# Tuning a nanobody against Mycoplasma ribonuclease P protein

The target is the protein component of ribonuclease P from Mycoplasma.

Target sequence: MKKKYRLLKRPDFEKTLKRGTKVSSSNFICYYLKDLSSLNIRIGIIIPKKKCKSSPNRKYLKRLFWAFSREENLNFFPKVKCVFFYRSEFLQNFSKKRVNFEEMRLDFLSVVLRIENRVNK

Starting nanobody, numbered sequentially along the chain: QVQLVESGGALVQPGGSLRLSCAASGFIFNALLMRWYRQAPGKEREWVAGMRYISGRISYEDSVKGRFTISRDDARNTVYLQMNSLKPEDTAVYYCNVFNSREYWGQGTQVTVSS

A model of the two together, with the target as the first chain:
Amino acid sequence: MKKKYRLLKRPDFEKTLKRGTKVSSSNFICYYLKDLSSLNIRIGIIIPKKKCKSSPNRKYLKRLFWAFSREENLNFFPKVKCVFFYRSEFLQNFSKKRVNFEEMRLDFLSVVLRIENRVNK
Amino acid sequence: QVQLVESGGALVQPGGSLRLSCAASGFIFNALLMRWYRQAPGKEREWVAGMRYISGRISYEDSVKGRFTISRDDARNTVYLQMNSLKPEDTAVYYCNVFNSREYWGQGTQVTVSS
């Protein structure tokens, strides 16, 4: 995923989590905050150690998340900051062999589209 | 339930124009995202253009900006791709894609740009 769509700075994560609006789906929780100062949607993912203690699994789950975030899914969206989490239930039952990539990709897409609908009011 | 049928693919000379159509049946008003993809022989399917139903926001892949235009006709339940200034590298099967909680694909229409 191109760097222009990534949320990179710690203060941006903290502000979005503190002041953002929550959206939930089957696999994700996302906090978003409207940001007119940005040219693009900006997305970050957090996988807390207390929810997923295995470092290799956290790395895998981050790579998996970025695979959902293909450019064509992002270049429609309004200027917002987003911080994603995998839901606790997903992480508790996580197995690399049971990952349904397509279902998760579509779930991610539904979240970002719902955010756009709410922001473009 | 939902069916997408593309049409309008043809053989054209470089510099020519085509308009592709994607007729949808089964539903119209729930489409959140309408997209065109293309796949050249031996290559991965790639995104070309997209349109949001509610906001009307449109975006294009860089190599087609200024040459291709996505549009829609709600009365006909149809999405269009107007392709101008066609180049040999635009040769591909073009697919319509609609997303509304589920993802739907058409069967594709062949576009060939050759002398």

All structures and binding effects here come from computer prediction, not from laboratory measurement.

## 1. R57H

The nanobody's R57, in CDR2, lies against the target's F76 and hydrogen-bonds to its backbone. Is R57H an upgrade?

No, it is a predicted downgrade, and the starting design remains the current lead. The variant cannot be placed reliably on the target. Histidine is probably too short to replace arginine's hydrogen bond.

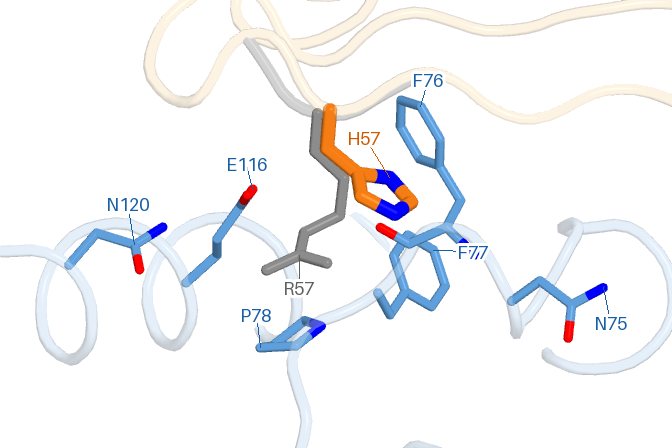
R57H near target F76 and E116, with the old side chain gray, the new one orange and target residues blue. The close-ups each come from a single predicted structure, whose polar contacts are dashed; only those that persist from model to model count as bonds in the text.

## 2. R52T

R52, in CDR2, touches the target's F76 and L113 and forms a salt bridge with E116. Would R52T mature affinity?

Yes, predicted affinity rises, and this becomes the current lead. T52 touches only F76, so lost contacts are not always a cost. Perhaps a charged group sits poorly beside hydrophobic F76 and L113, even with a salt bridge to compensate.

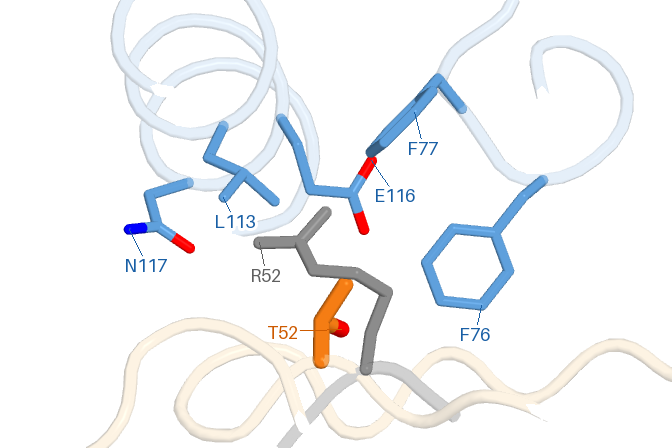
R52T with target F76, L113 and E116.

## 3. I54D

I54, also in CDR2, rests against the target's N117. Does I54D damage binding?

It doesn't; predicted binding is about level, and the current lead stands. D54 keeps the contact and adds a hydrogen bond to N117. Elsewhere, the nanobody's R35 trades a salt bridge with target E72 for a hydrogen bond to N73, and its W47 loses touch with N73. The gains and losses may simply cancel.

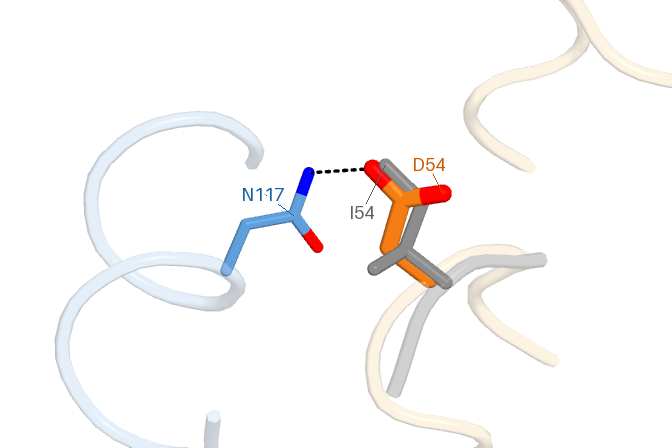
I54D beside target N117.

## 4. E103Y

E103, in CDR3, forms a salt bridge with the target's R105 and touches L106, but sits near the like-charged E102. Before E103Y goes on an order sheet, does it hurt binding?

Yes, predicted binding suffers badly, and no dependable complex emerges. Tyrosine removes the repulsion but also the salt bridge, which may matter more, and its ring may not fit.

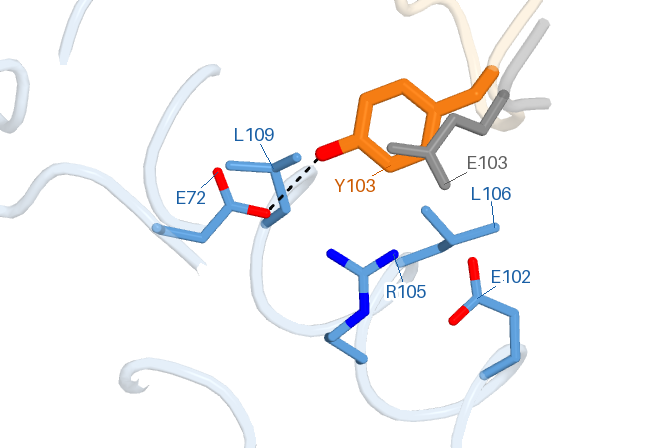
E103Y with target E102, R105 and L106.

## 5. L32R/S59G

L32, in CDR1, touches the target's L113, while S59, in CDR2, touches F76. Is L32R/S59G an upgrade?

Yes, it is a predicted upgrade, and both changes join R52T in the current lead. R32 keeps the L113 contact and reaches target S110, hydrogen-bonding to both its side chain and backbone. G59 only grazes F76. The new bonds are a plausible explanation, but this step cannot divide the credit between the changes.

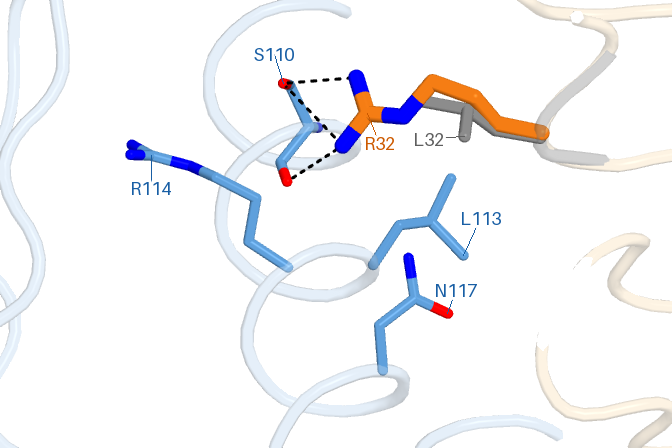
L32R with target S110 and L113.

## 6. L33I/R35T

In CDR1, L33 contacts the target's F76, L109 and L113. R35 forms a salt bridge with target E72, though it lies near the positive R105. Would L33I/R35T mature affinity?

No, predicted affinity erodes sharply, and the binding position becomes uncertain. Isoleucine branches closer to the backbone and may fit the hydrophobic patch poorly, while threonine cannot form the salt bridge. Either or both could be responsible.

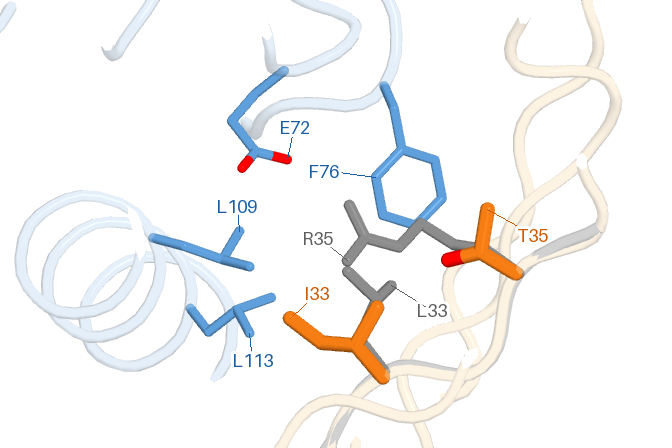
L33I/R35T laid onto the earlier design's pose, with target E72, F76, L109 and L113.

## 7. R32I

The nanobody's R32 hydrogen-bonds to target S110 and lies against both it and L113. Does R32I damage binding?

It does; predicted binding falls steeply. I32 retains only the L113 contact. A short hydrophobic side chain apparently cannot stand in for arginine's reach and polar tip.

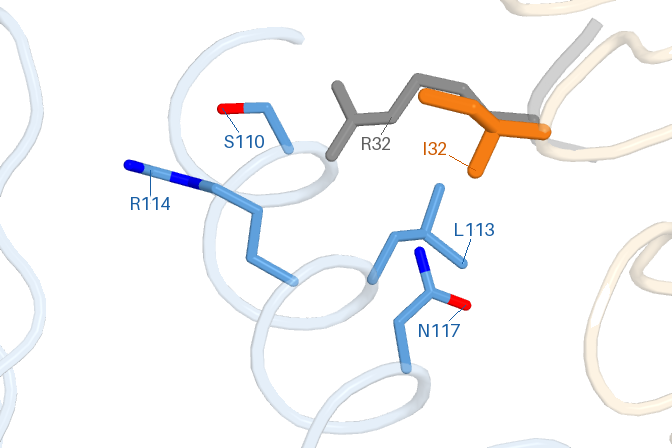
R32I with target S110 and L113.

## 8. R57I

In the current lead, R57 touches the target's F76 and E116, hydrogen-bonding to the backbone of the first and forming a salt bridge with the second. Would ordering R57I mean giving up binding?

Yes, the predicted loss is large. The nanobody docks differently, with I57 against target R105. Together with the histidine result, this suggests that arginine's length and charge help fix the binding orientation.

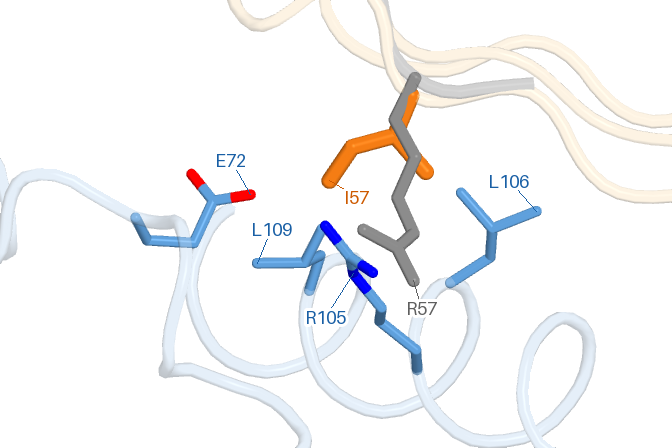
R57I with the old binder laid onto the new pose, near target E72, R105, L106 and L109.

## 9. R32I/G50T

R32 engages the target's S110 and L113, while G50, in CDR2, only skims F76. Is R32I/G50T an upgrade?

No, it is a major predicted downgrade. T50 makes fuller contact with F76, but I32 touches only L113, and the nanobody's S55 no longer rests against target E116. Since R32I is very costly alone, all we learn about G50T is that it does not rescue that change.

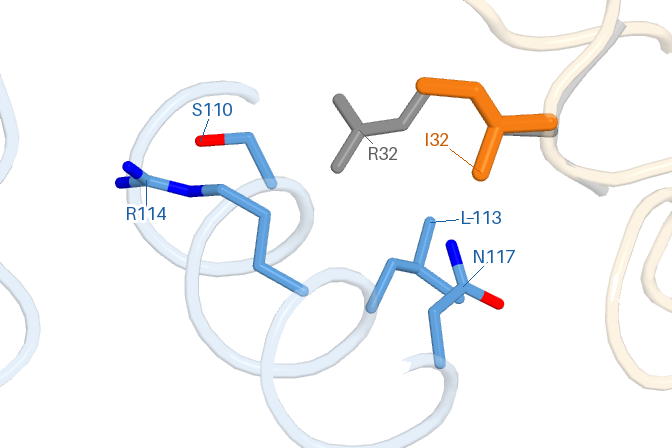
The R32I change with target S110 and L113.

## 10. R32Y/F99Y

R32 supplies hydrogen bonds to target S110, and F99, in CDR3, lies across the target's L106, L109, S110 and L113. Would R32Y/F99Y mature affinity?

No, predicted affinity declines. Y32 merely brushes L113 and N117. Y99 gains a hydrogen bond to the L106 backbone and keeps the three leucine contacts, but loses S110. Neither residue now engages S110, which may explain the decline, though their separate effects are unknown.

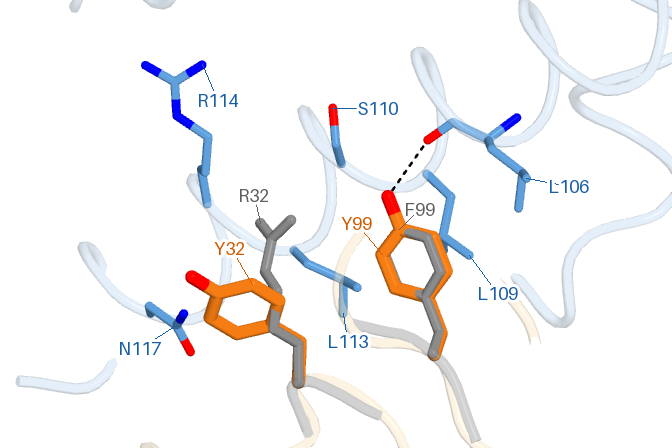
R32Y/F99Y with target L106, L109, S110, L113 and N117.

## 11. G50L/I54N

The nanobody's G50 is just within reach of target F76, and I54 leans on N117. Does G50L/I54N damage binding?

It does; predicted binding suffers heavily, with no trustworthy placement. Position 54 tolerates aspartate, which resembles asparagine in shape, so crowding by L50 is the likelier suspect. That remains an inference, as neither change is tried alone.

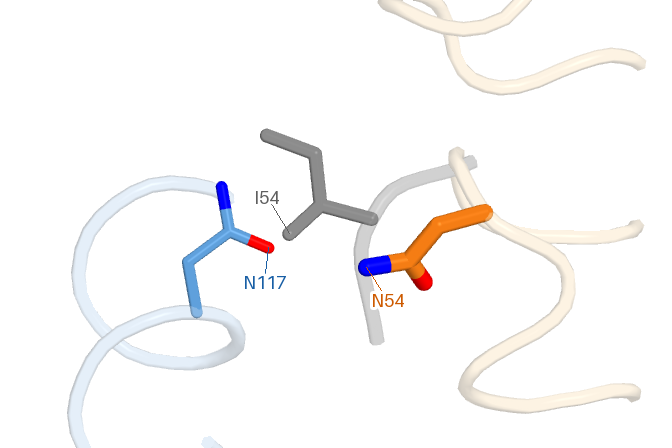
The I54N change beside target N117, with the variant laid onto the earlier design's pose.

## 12. I28T

I28, in CDR1, makes no consistent contact with the target. If I28T goes into the order, does binding pay a price?

Yes, predicted binding weakens. T28 also stays clear of the target, but the nanobody's R32 loses a hydrogen bond to target S110, while its S55 gains contact with N120. Direct contacts at position 28 explain nothing here; the change may subtly reshape CDR1.

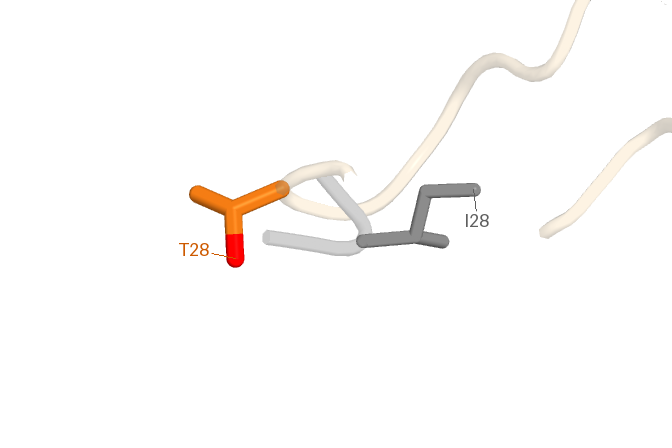
I28T, with no target residue close enough to be drawn.

## 13. L33S

The nanobody's L33 sits against the target's F76, L109 and L113. Is L33S an upgrade?

No, it is a severe predicted downgrade, and the complex is no longer modelled reliably. Small, polar serine probably leaves this hydrophobic patch poorly covered. This time the effect belongs to position 33 alone.

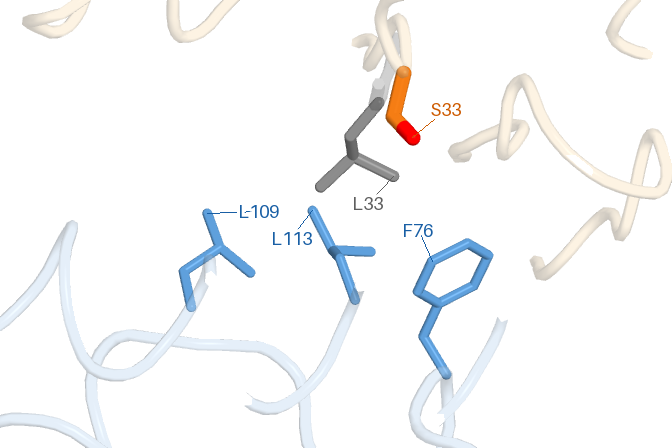
L33S laid onto the earlier design's pose, with target F76, L109 and L113.

## 14. F99W

The nanobody's F99 covers the target's L106, L109, S110 and L113. Would F99W mature affinity?

No, predicted affinity drops a long way. W99 loses L109, and the nanobody's R32 loses a hydrogen bond and close contact with S110. Its T52 now touches and hydrogen-bonds to target E116, but that does not compensate. The larger ring may shift the nanobody along the target helix.

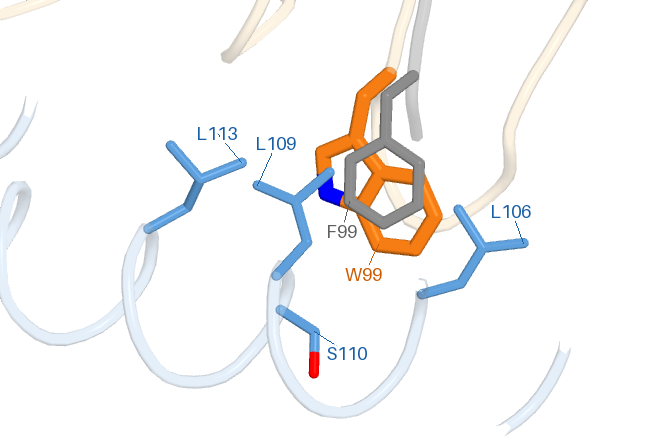
F99W with target L106, L109, S110 and L113.

## 15. I54T

The nanobody's I54 contacts only N117 on the target. Does I54T damage binding?

It does; predicted binding is weaker. T54 hardly reaches N117, although neighboring S55 picks up target N120. Aspartate is tolerated here, so polarity itself seems acceptable, and keeping hold of N117 may be what counts.

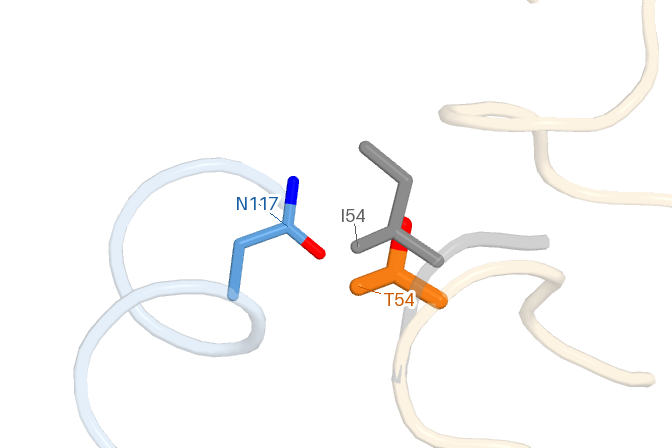
I54T beside target N117.

## 16. G59L

G59 sits at the very edge of contact with the target's F76. Before ordering G59L, should we expect it to hurt binding?

Yes, predicted binding suffers greatly, and no convincing arrangement is found. Serine and glycine both fit here, so leucine probably needs more room than F76 leaves. A faint contact need not signal a cavity to fill.

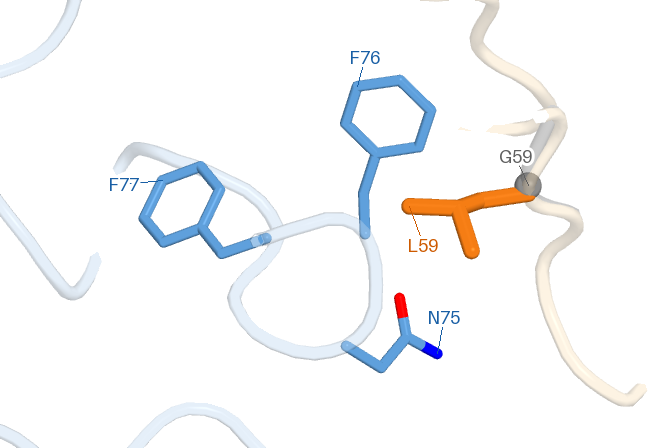
G59L laid onto the earlier design's pose, with target N75, F76 and F77.

## 17. S55Y

S55, in CDR2, touches and hydrogen-bonds to the target's E116. Is S55Y an upgrade?

No, it is a predicted downgrade. Y55 gives up E116 to lie against N117 and N120. The nanobody's W47 gains target N75, but R32 loosens its hold on S110 and L33 loses L113. The bulky ring seems to disturb the fit well beyond its own site.

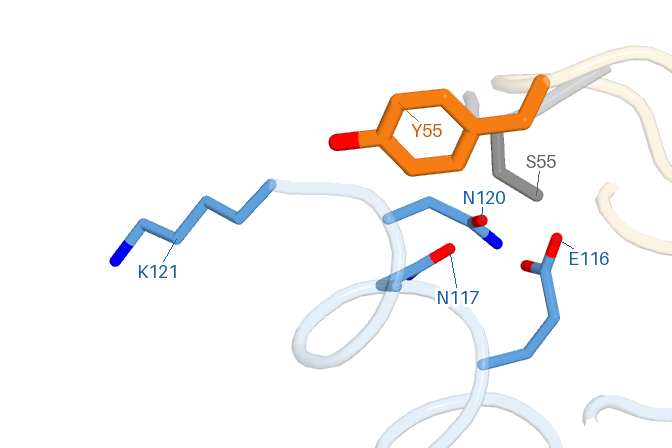
S55Y with target E116, N117 and N120.

## 18. T52F

The nanobody's T52 touches only target F76, whereas the original arginine also reached L113 and E116. Would T52F mature affinity?

Yes, predicted affinity rises greatly, and this becomes the current lead. F52 contacts all three residues, probably giving the hydrophobic patch the coverage of a large side chain without arginine's charge.

The framework also engages target E71: Y37 touches it and hydrogen-bonds to its backbone, and R45 forms a salt bridge. Meanwhile, L33 loses F76 and R32 loses its grip on S110, so the gain appears to involve a wider resettling of the interface.

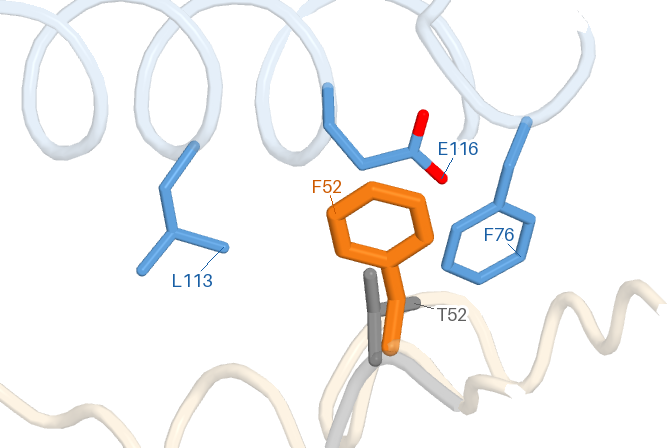
T52F with target F76, L113 and E116.

## What this target wants

The best design overall carries L32R, R52F and S59G. It is predicted to bind far better than the start, with a confidently modelled interface.

Final sequence: QVQLVESGGALVQPGGSLRLSCAASGFIFNARLMRWYRQAPGKEREWVAGMFYISGRIGYEDSVKGRFTISRDDARNTVYLQMNSLKPEDTAVYYCNVFNSREYWGQGTQVTVSS

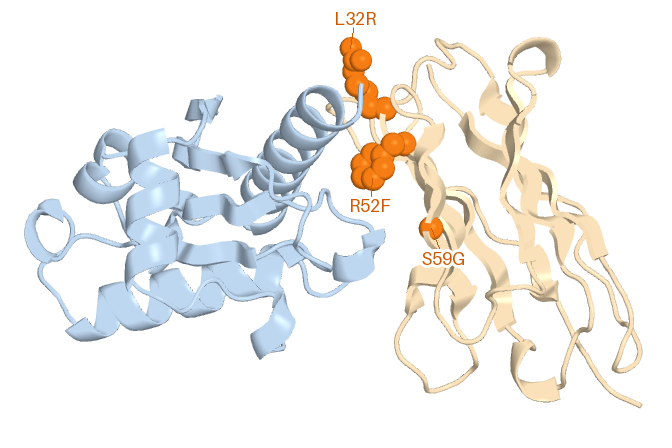
The final complex, with the target pale blue, the nanobody pale orange and side chains that differ from the start as orange spheres.

The predictions favor well-fitted hydrophobic side chains over the target's F76, L106, L109 and L113. On the nanobody, that means phenylalanine at 52 and 99 and leucine at 33, with framework W47 also against F76.

Around this core, they favor complementary polar groups. The nanobody's R57 and S55 engage target E116, with R57 also holding the F76 backbone. Its E103 pairs with target R105, R35 with E72, and R45 with E71. Arginine is the preferred residue at 32, although in the final model it rests only on L113 and the evidence for it predates F52. Position 54 seems to need a side chain that stays against target N117, as isoleucine and aspartate do.

The predictions disfavor extra bulk at 55, 59 and 99, and possibly at 50, as well as a small polar residue at 33 or replacing R57 or E103. They also caution against treating I28 as free to change just because it does not touch the target.